# A nanobody against Cmr5, swap by swap

## The starting interface

The target is Cmr5, a bacterial protein of the type III-B CRISPR system.

Target sequence: MRTLDQIRAEFAWKRISEHAATLLAEAQRQDEKKAEKQAAKEFEKYAKLAKGVPALVMSNGLLQTLAFLEAKGQKNPEHARLLEDIRSWLVGRDALVLPAQTHNFQQAMTALVGMDTLSYQRATEETQAILRWIRQLADTL

Starting nanobody (VHH): QVQLVESGGGLVQAGGSLRLSCAASGFTYPILIDAWYRQAPGKEREWVAAINRIKVTTKYADSVKGRFTISRDNAKNTVYLQMNSLKPEDTAVYYCYVQDVGQYWGQGTQVTVSA

Backbone model:
Amino acid sequence: MRTLDQIRAEFAWKRISEHAATLLAEAQRQDEKKAEKQAAKEFEKYAKLAKGVPALVMSNGLLQTLAFLEAKGQKNPEHARLLEDIRSWLVGRDALVLPAQTHNFQQAMTALVGMDTLSYQRATEETQAILRWIRQLADTL
Amino acid sequence: QVQLVESGGGLVQAGGSLRLSCAASGFTYPILIDAWYRQAPGKEREWVAAINRIKVTTKYADSVKGRFTISRDNAKNTVYLQMNSLKPEDTAVYYCYVQDVGQYWGQGTQVTVSA
């Protein structure tokens, strides 16, 4: 039986590794000679974003942070990916924060806005917990 | 099914050279990391060299810097370890390690360096 923190680490590692592999595969299809350099450049954007988002949650709160990621994600794939990683964790059966049928940003916001204080504080704490792993593991990949 | 096939090990006198090869097949995702590890008798497995394709770095353990070179041939999906100026303390079983989303180890190849 594993601790929740071990499960968070496994989830973060898998999401980060899949993202890096996807970026490399996409770059290889465009220009095989420059693929690694291009994928590295794109992955660095995600890693830098992940370093800053925990502080943004602390200063602006969970709802504003998710809205920021959604808005930026319209033109910035790394913002969209990080939001997807957070939502995927919070929807999962291990976190038990969001309903399983929460498939998009609008549904996530509706659920979060409707929470009582304790549930919202738990959602914020769980988001910080997964972001700690995402930040650290994206930096070390 | 993922397979790693190591070759190139053997017996060599101190000061000599060997080139290890690790042919990889069966991967669904692009490889992110290629590495070599080694394990001497009675010791823990230790990292030797690695290529990180997403960070675009090549790194070596201090004990082998300047003597060993890791490289790859993407067309053959093969990673190499060129080992020069071999010393008796380089004697070990050498393991290929490859990572895509999963982590995979070769069965090992023996390198023995005689004094």
């Amino acid at each position: 039986m594993r601790t929740l923190d071990q499960i968070r680490a496994e989830f973060a590692w898998k999401r980060i590794s899949e993202h890096a592999a996807t970026l490399l595969a996409e770059a290889q299809r465009q220009d095989e000679k420059k693929a690694e350099k291009q994928a590295a450049k794109e992955f660095e954007k995600y890693a830098k974003l992940a370093k800053g988002v925990p502080a943004l949650v602390m200063s602006n709160g969970l709802l504003q942070t998710l809205a920021f990621l959604e808005a930026k994600g319209q033109k910035n794939p790394e913002h969209a990916r990080l939001l997807e990683d957070i939502r995927s964790w919070l929807v999962g059966r291990d976190a038990l924060v969001l309903p399983a049928q929460t498939h998009n940003f609008q549904q996530a916001m509706t659920a979060l806005v409707g929470m009582d204080t304790l549930s919202y504080q738990r959602a914020t704490e769980e988001t910080q917990a997964i972001l700690r792993w995402i930040r650290q593991l994206a930096d070390t990949l | 099914q993922v397979q790693l096939v190591e070759s190139g090990g053997g017996l060599v006198q101190a000061g000599g050279s060997l080139r290890l090869s690790c042919a990889a097949s069966g991967f669904t995702y692009p490889i992110l990391i290629d590495a070599w590890y080694r394990q001497a008798p009675g010791k823990e497995r230790e990292w030797v060299a690695a290529i990180n394709r997403i960070k675009v770095t090549t790194k070596y353990a201090d004990s082998v810097k300047g003597r060993f070179t890791i490289s790859r041939d993407n067309a053959k999906n093969t990673v190499y370890l060129q080992m020069n100026s071999l010393k008796p303390e380089d004697t070990a079983v050498y393991y290929c390690y490859v990572q895509d989303v999963g982590q995979y180890w070769g069965q090992g190849t023996q390198v023995t360096v005689s004094a």

Residues are numbered sequentially along each chain, not by an antibody scheme. All structures and binding changes here are computed, and none is measured.

The binder's CDR1 residues Tyr29, Pro30 and Leu32, with Val101 of CDR3, lie along a target helix between Ser17 and Ala25. In CDR2, Ile54 nestles among target Ala20, Ala39, Phe43 and Leu141, while Asn52 and Lys55 hydrogen-bond to the backbone of the target's C-terminal tail. Binder Arg53 and Val56 touch target Glu36, which also forms a salt bridge with framework Arg72.

Each trial makes one or two swaps in the running best, initially this design, and is compared with it.

## CDR2 and its neighbouring loops

Can you tell whether Asn52→Lys affects how the binder binds? It seems to: predicted binding improves. Asn52 hydrogen-bonds to the backbone of target Leu141, whereas the longer lysine bonds to that of Thr140. Binder Leu32 also gains contact with target Ser17, and binder Gln99 with target Trp13, so the benefit may come partly from how the whole nanobody settles. Lys52 joins the running best.

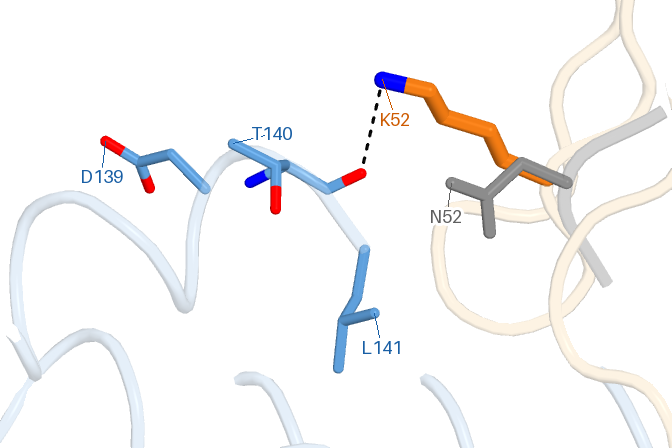
Asn52→Lys beside target Asp139, Thr140 and Leu141, with the old side chain gray, the new one orange and target residues blue. The close-ups each come from a single predicted structure, whose polar contacts are dashed; a bond that most other predictions lack is treated as absent in the text.

Could Arg53→Pro with Gln103→Tyr boost binding? No, the pair is predicted to reduce it sharply. Arg53 packs and forms a salt bridge with target Glu36, while Gln103 has no steady contact. The variant cannot be placed reliably on the target. Losing the charge pair and constraining the loop with proline are plausible causes, but the two swaps are not separated. Neither is kept.

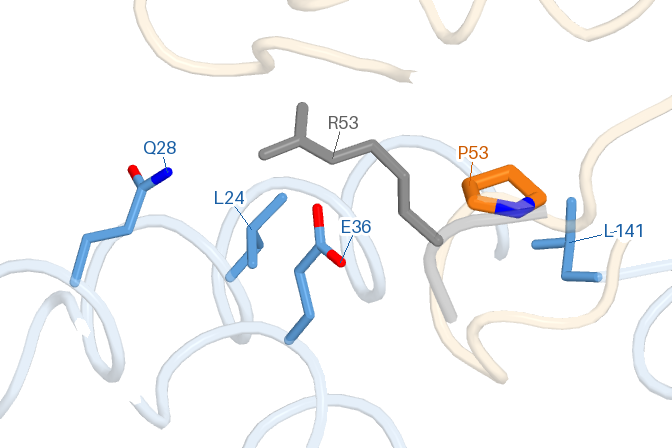
Arg53→Pro near target Leu24, Gln28, Glu36 and Leu141.

Do Ile54→Leu and Asp100→Ser together leave binding unchanged? No, computed binding goes up. Leucine meets the same target residues as isoleucine, Ala20, Ala39 and Phe43, and serine only grazes target Ser17, as aspartate does. These contacts do not explain the gain. A better leucine fit or less negative charge near target Glu18 could contribute, but neither swap can take the credit alone. Both enter the running best.

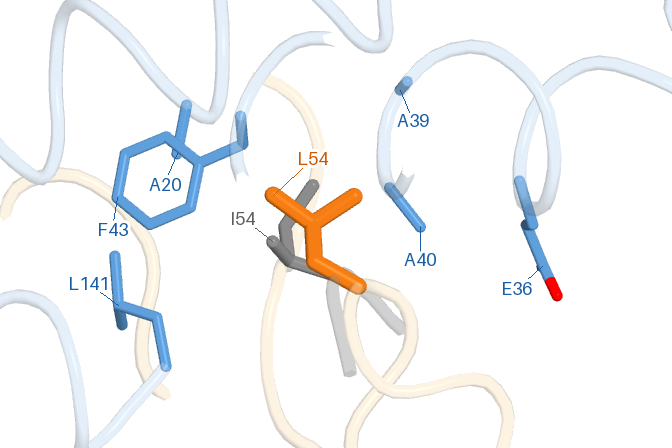
Ile54→Leu among target Ala20, Glu36, Ala39, Ala40, Phe43 and Leu141.

## The helix around target Ser17 and Ala21

Does Val101→Phe do anything to binding at all? Yes, it greatly weakens predicted binding. Valine rests against target Glu18, but with phenylalanine no dependable arrangement of the complex emerges. The ring may be too large to lie against the helix here. Val101 stays.

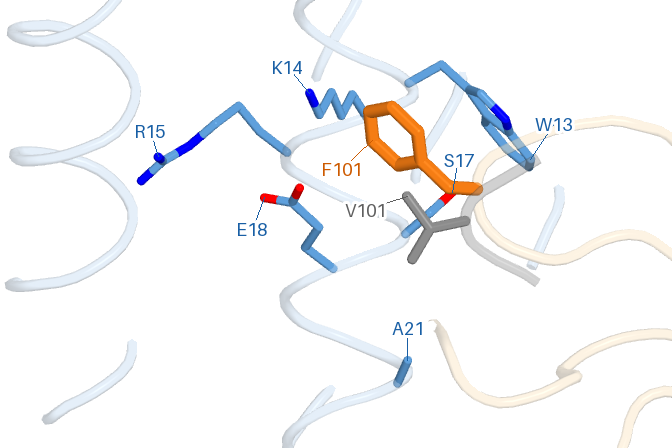
Val101→Phe, laid onto the earlier design's pose, near target Trp13, Lys14, Ser17, Glu18 and Ala21.

Is the predicted effect of Leu32→Val on affinity positive, negative or null? Negative. Both side chains cover target Ala20 and Ala21, but valine trades contact with target Leu141 for Leu24. Leucine's extra length probably helps it bridge the helix and the tail, and it is retained.

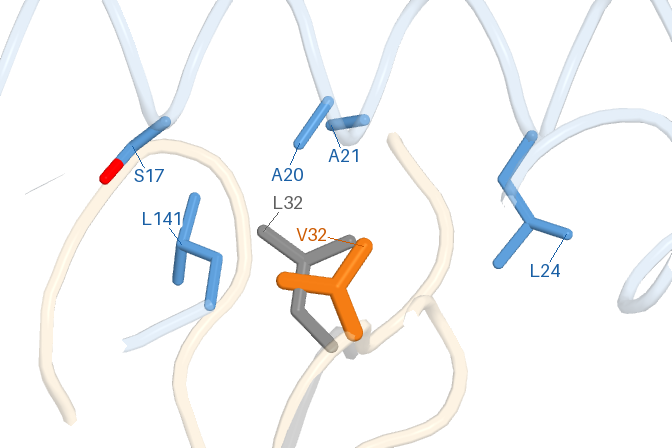
Leu32→Val beside target Ser17, Ala20, Ala21, Leu24 and Leu141.

Does Val101→Arg affect how the binder binds? It seems to: modelled binding weakens greatly. Arginine keeps valine's contact with target Glu18 and adds a salt bridge to it, while binder Gln99 gains hydrogen bonds to target Trp13 and Ser17. The added bonds do not account for the loss. Possibly the cost of confining a long, flexible side chain outweighs them. The swap is dropped.

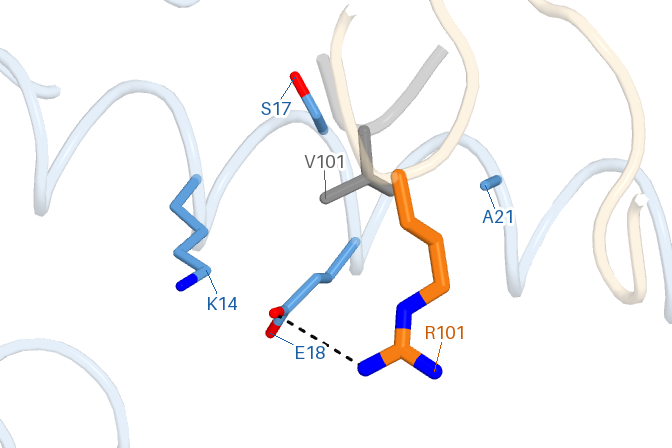
Val101→Arg near target Lys14, Ser17, Glu18 and Ala21.

Could Ser100→Tyr strengthen binding? No, it is predicted to reduce it. Tyrosine, like serine, only brushes target Ser17, so the ring adds bulk without new packing. The contacts leave the decline unexplained, though an effect on the shape of CDR3 is conceivable. Ser100 remains.

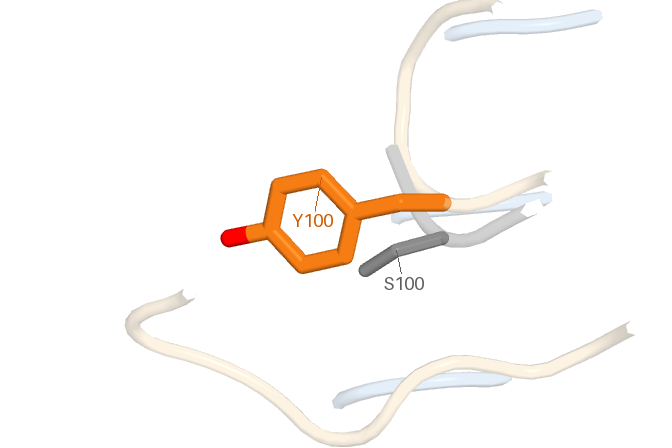
Ser100→Tyr, with no target residue close enough to be drawn.

Do Leu32→Phe and Gln103→Ala leave binding as it is? No, expected binding goes down steeply. Phenylalanine keeps leucine's contacts with target Ala20, Ala21 and Leu141 and adds Ser17. Alanine gives up glutamine's faint touch on target Trp13. The ring may crowd the helix, but either swap could be responsible, and both are discarded.

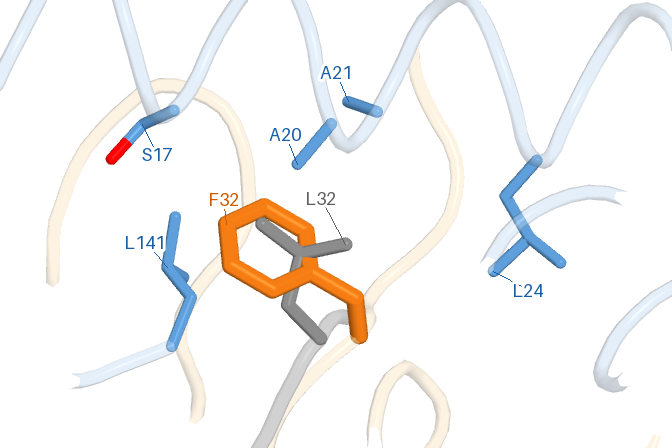
Leu32→Phe beside target Ser17, Ala20, Ala21, Leu24 and Leu141.

## The patches around target Ala39, Glu18 and Glu36

Does pairing Leu54→Val with Ser100→His do anything to binding? Yes, it weakens it in the prediction. Valine keeps target Phe43 but loses leucine's contacts with Ala20 and Ala39, and binder Lys55 loses its hydrogen bond to the backbone of target Asp139. Histidine skims target Ser17 just as serine does. An underfilled hydrophobic patch is a reasonable guess, although histidine may share the blame. The running best stands.

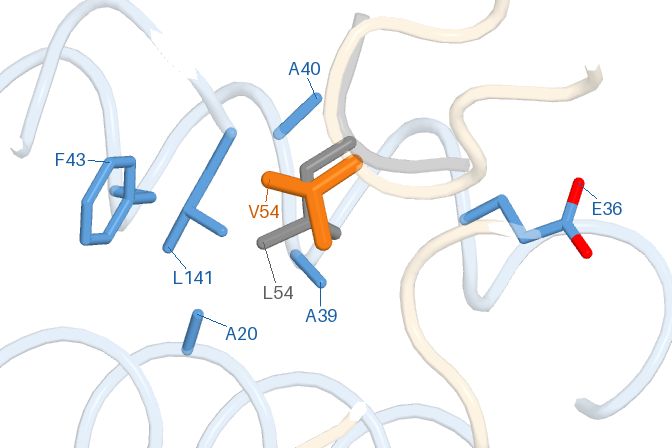
Leu54→Val among target Ala20, Glu36, Ala39, Ala40, Phe43 and Leu141.

Is the computed effect of Val101→Met positive, negative or null? Strongly negative. Methionine still lies against target Glu18, but binder Leu32 loses target Leu141. Aromatic, charged and flexible nonpolar replacements have all fared badly here, which suggests that compact size matters more than hydrophobicity alone. Valine is kept.

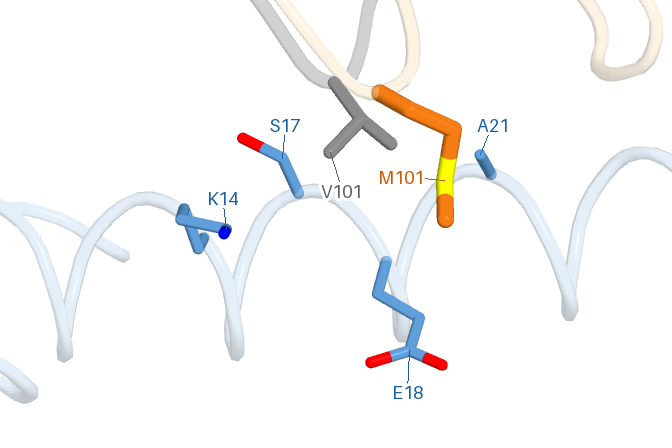
Val101→Met near target Lys14, Ser17, Glu18 and Ala21.

Can you tell whether Arg53→Tyr affects binding? It seems to: predicted binding falls a long way. Tyrosine cannot reproduce arginine's salt bridge with target Glu36, and the variant has no reliable placement. This single swap supports the inference that the charge pair anchors CDR2, as the earlier proline pair hinted. Arg53 stays.

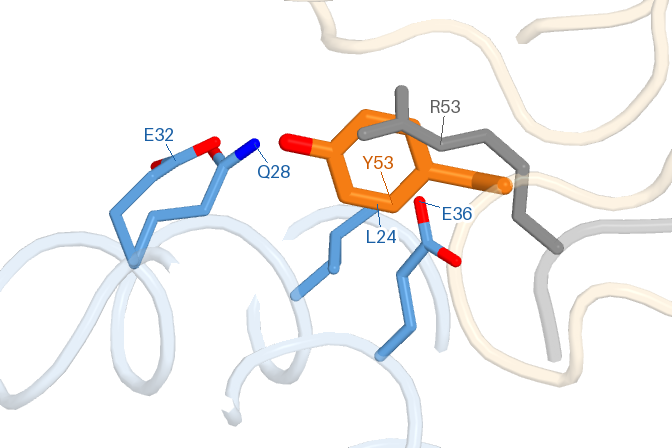
Arg53→Tyr, laid onto the earlier design's pose, near target Leu24, Gln28, Glu32 and Glu36.

Could Gln99→Leu with Val101→Asn boost binding? No, the prediction is weaker binding. Leucine keeps glutamine's contact with target Trp13 and adds Ser17, but asparagine hardly reaches target Glu18, where valine packs. Binder Pro30 gains target Gln28, while binder Leu32 loses target Leu141 and binder Leu54 loses target Ala20 and Phe43. The nanobody appears to shift, though neither swap can be singled out. Both are set aside.

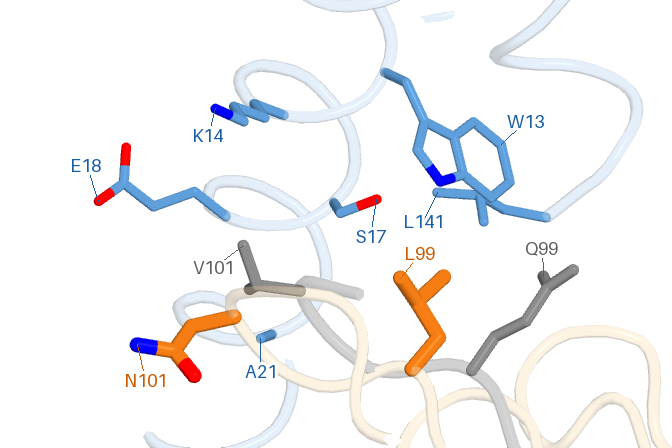
Gln99→Leu and Val101→Asn near target Trp13, Lys14, Ser17, Glu18, Ala21 and Leu141.

## Where CDR1 and CDR2 meet the helices and tail

Does Pro30→Ala leave binding unchanged? Yes, predicted binding is about the same. Alanine keeps proline's contacts with target Ala21 and Leu24 but loses Ala25. Binder Tyr29 picks up target Glu18 and binder Arg53 picks up target Leu24, perhaps compensating. With no clear gain, the running best keeps Pro30.

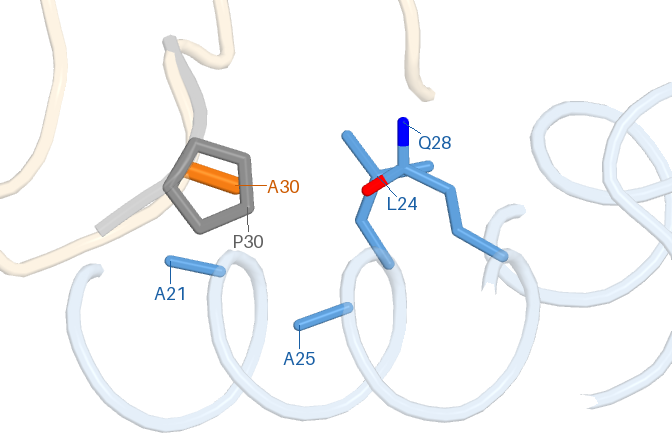
Pro30→Ala beside target Ala21, Leu24, Ala25 and Gln28.

Does Leu54→Phe do anything to binding? Yes, it weakens modelled binding. The ring retains target Ala20, Ala39 and Phe43 and also reaches Leu24, Ala40 and Leu141. Binder Asn74 and Gln99 gain hydrogen bonds to target Glu36 and Ser17, respectively. Broader contact evidently need not mean a better fit, and the site may suit a medium-sized aliphatic side chain more than a rigid ring. Leu54 remains.

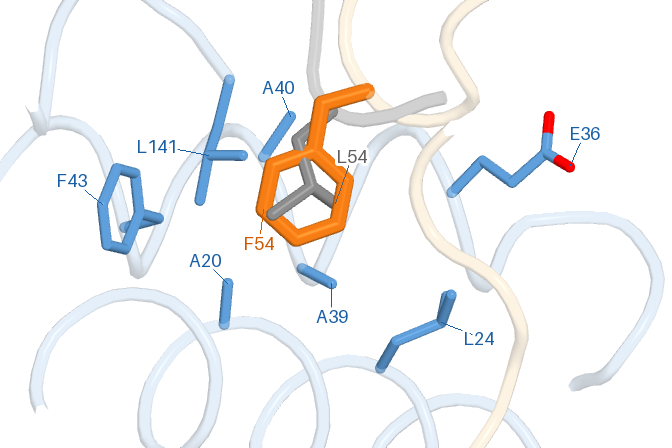
Leu54→Phe among target Ala20, Leu24, Glu36, Ala39, Ala40, Phe43 and Leu141.

Is the predicted effect of Lys55→Pro on affinity positive, negative or null? Positive. Lysine hydrogen-bonds to the backbone of target Asp139 and packs against Leu141, whereas proline merely grazes target Ala40. Binder Leu54 exchanges target Phe43 for Glu36, and binder Asn74 and Gln99 gain hydrogen bonds to target Glu36 and Trp13, respectively. Proline may hold CDR2 in a favorable shape that more than repays the lost contacts. It joins the running best.

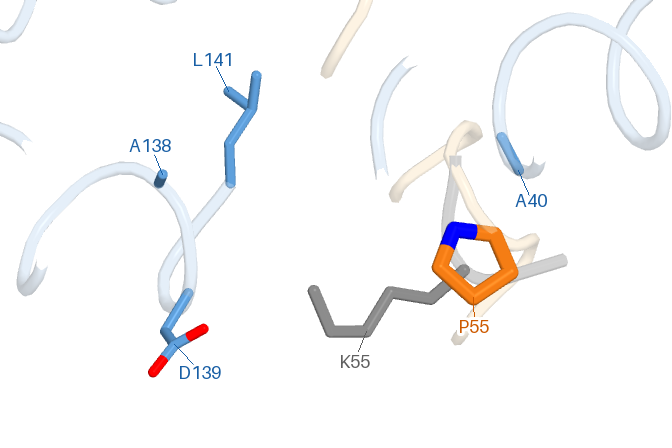
Lys55→Pro near target Ala40, Ala138, Asp139 and Leu141.

Does Tyr29→Gln affect how the binder binds? It doesn't appear to: computed binding stays roughly level. Glutamine rests on target Ala21 as tyrosine does, suggesting that this contact needs no aromatic ring. The running best keeps Tyr29.

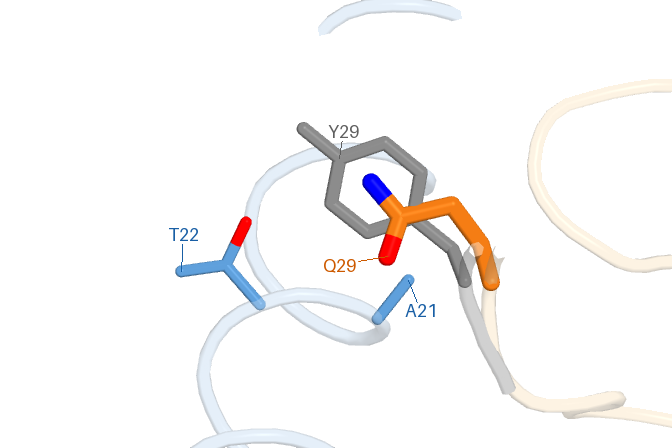
Tyr29→Gln beside target Ala21 and Thr22.

## What Cmr5 wants from a binder

The best design overall carries Asn52→Lys, Ile54→Leu, Lys55→Pro and Asp100→Ser. It is predicted to bind far better than the starting design, and its modelled interface is confident.

Final sequence: QVQLVESGGGLVQAGGSLRLSCAASGFTYPILIDAWYRQAPGKEREWVAAIKRLPVTTKYADSVKGRFTISRDNAKNTVYLQMNSLKPEDTAVYYCYVQSVGQYWGQGTQVTVSA

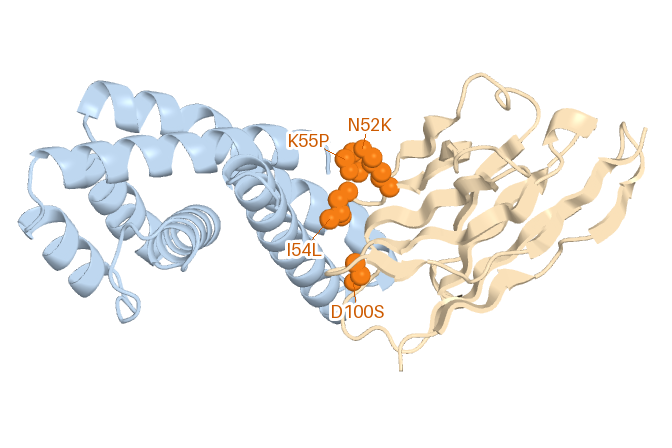
The whole final complex, with the target pale blue, the binder pale orange and side chains that differ from the start as orange spheres.

The predictions favor medium-sized aliphatic side chains against the target's alanine-rich surface: binder Leu32 spanning target Ser17, Ala20, Ala21 and Leu141, and binder Leu54 against target Ala20, Glu36, Ala39 and Ala40. Beside target Glu18, they favor a compact valine at binder position 101.

Among polar contacts, they favor binder Arg53 paired with target Glu36 and binder Lys52 bonded to the backbone of target Thr140. Binder Asn74 adds a hydrogen bond to target Glu36, and binder Gln99 bonds to target Trp13 and Ser17, though neither is tested alone. Proline at binder position 55 and a small serine at 100 are preferred despite little direct contact, while positions 29 and 30 tolerate the swaps tried.

The predictions argue against removing Arg53, enlarging Val101 or Ser100, and making Leu32 or Leu54 shorter or aromatic, although some of that evidence comes from paired swaps. On this target, they favor a well-matched side-chain shape over extra contacts.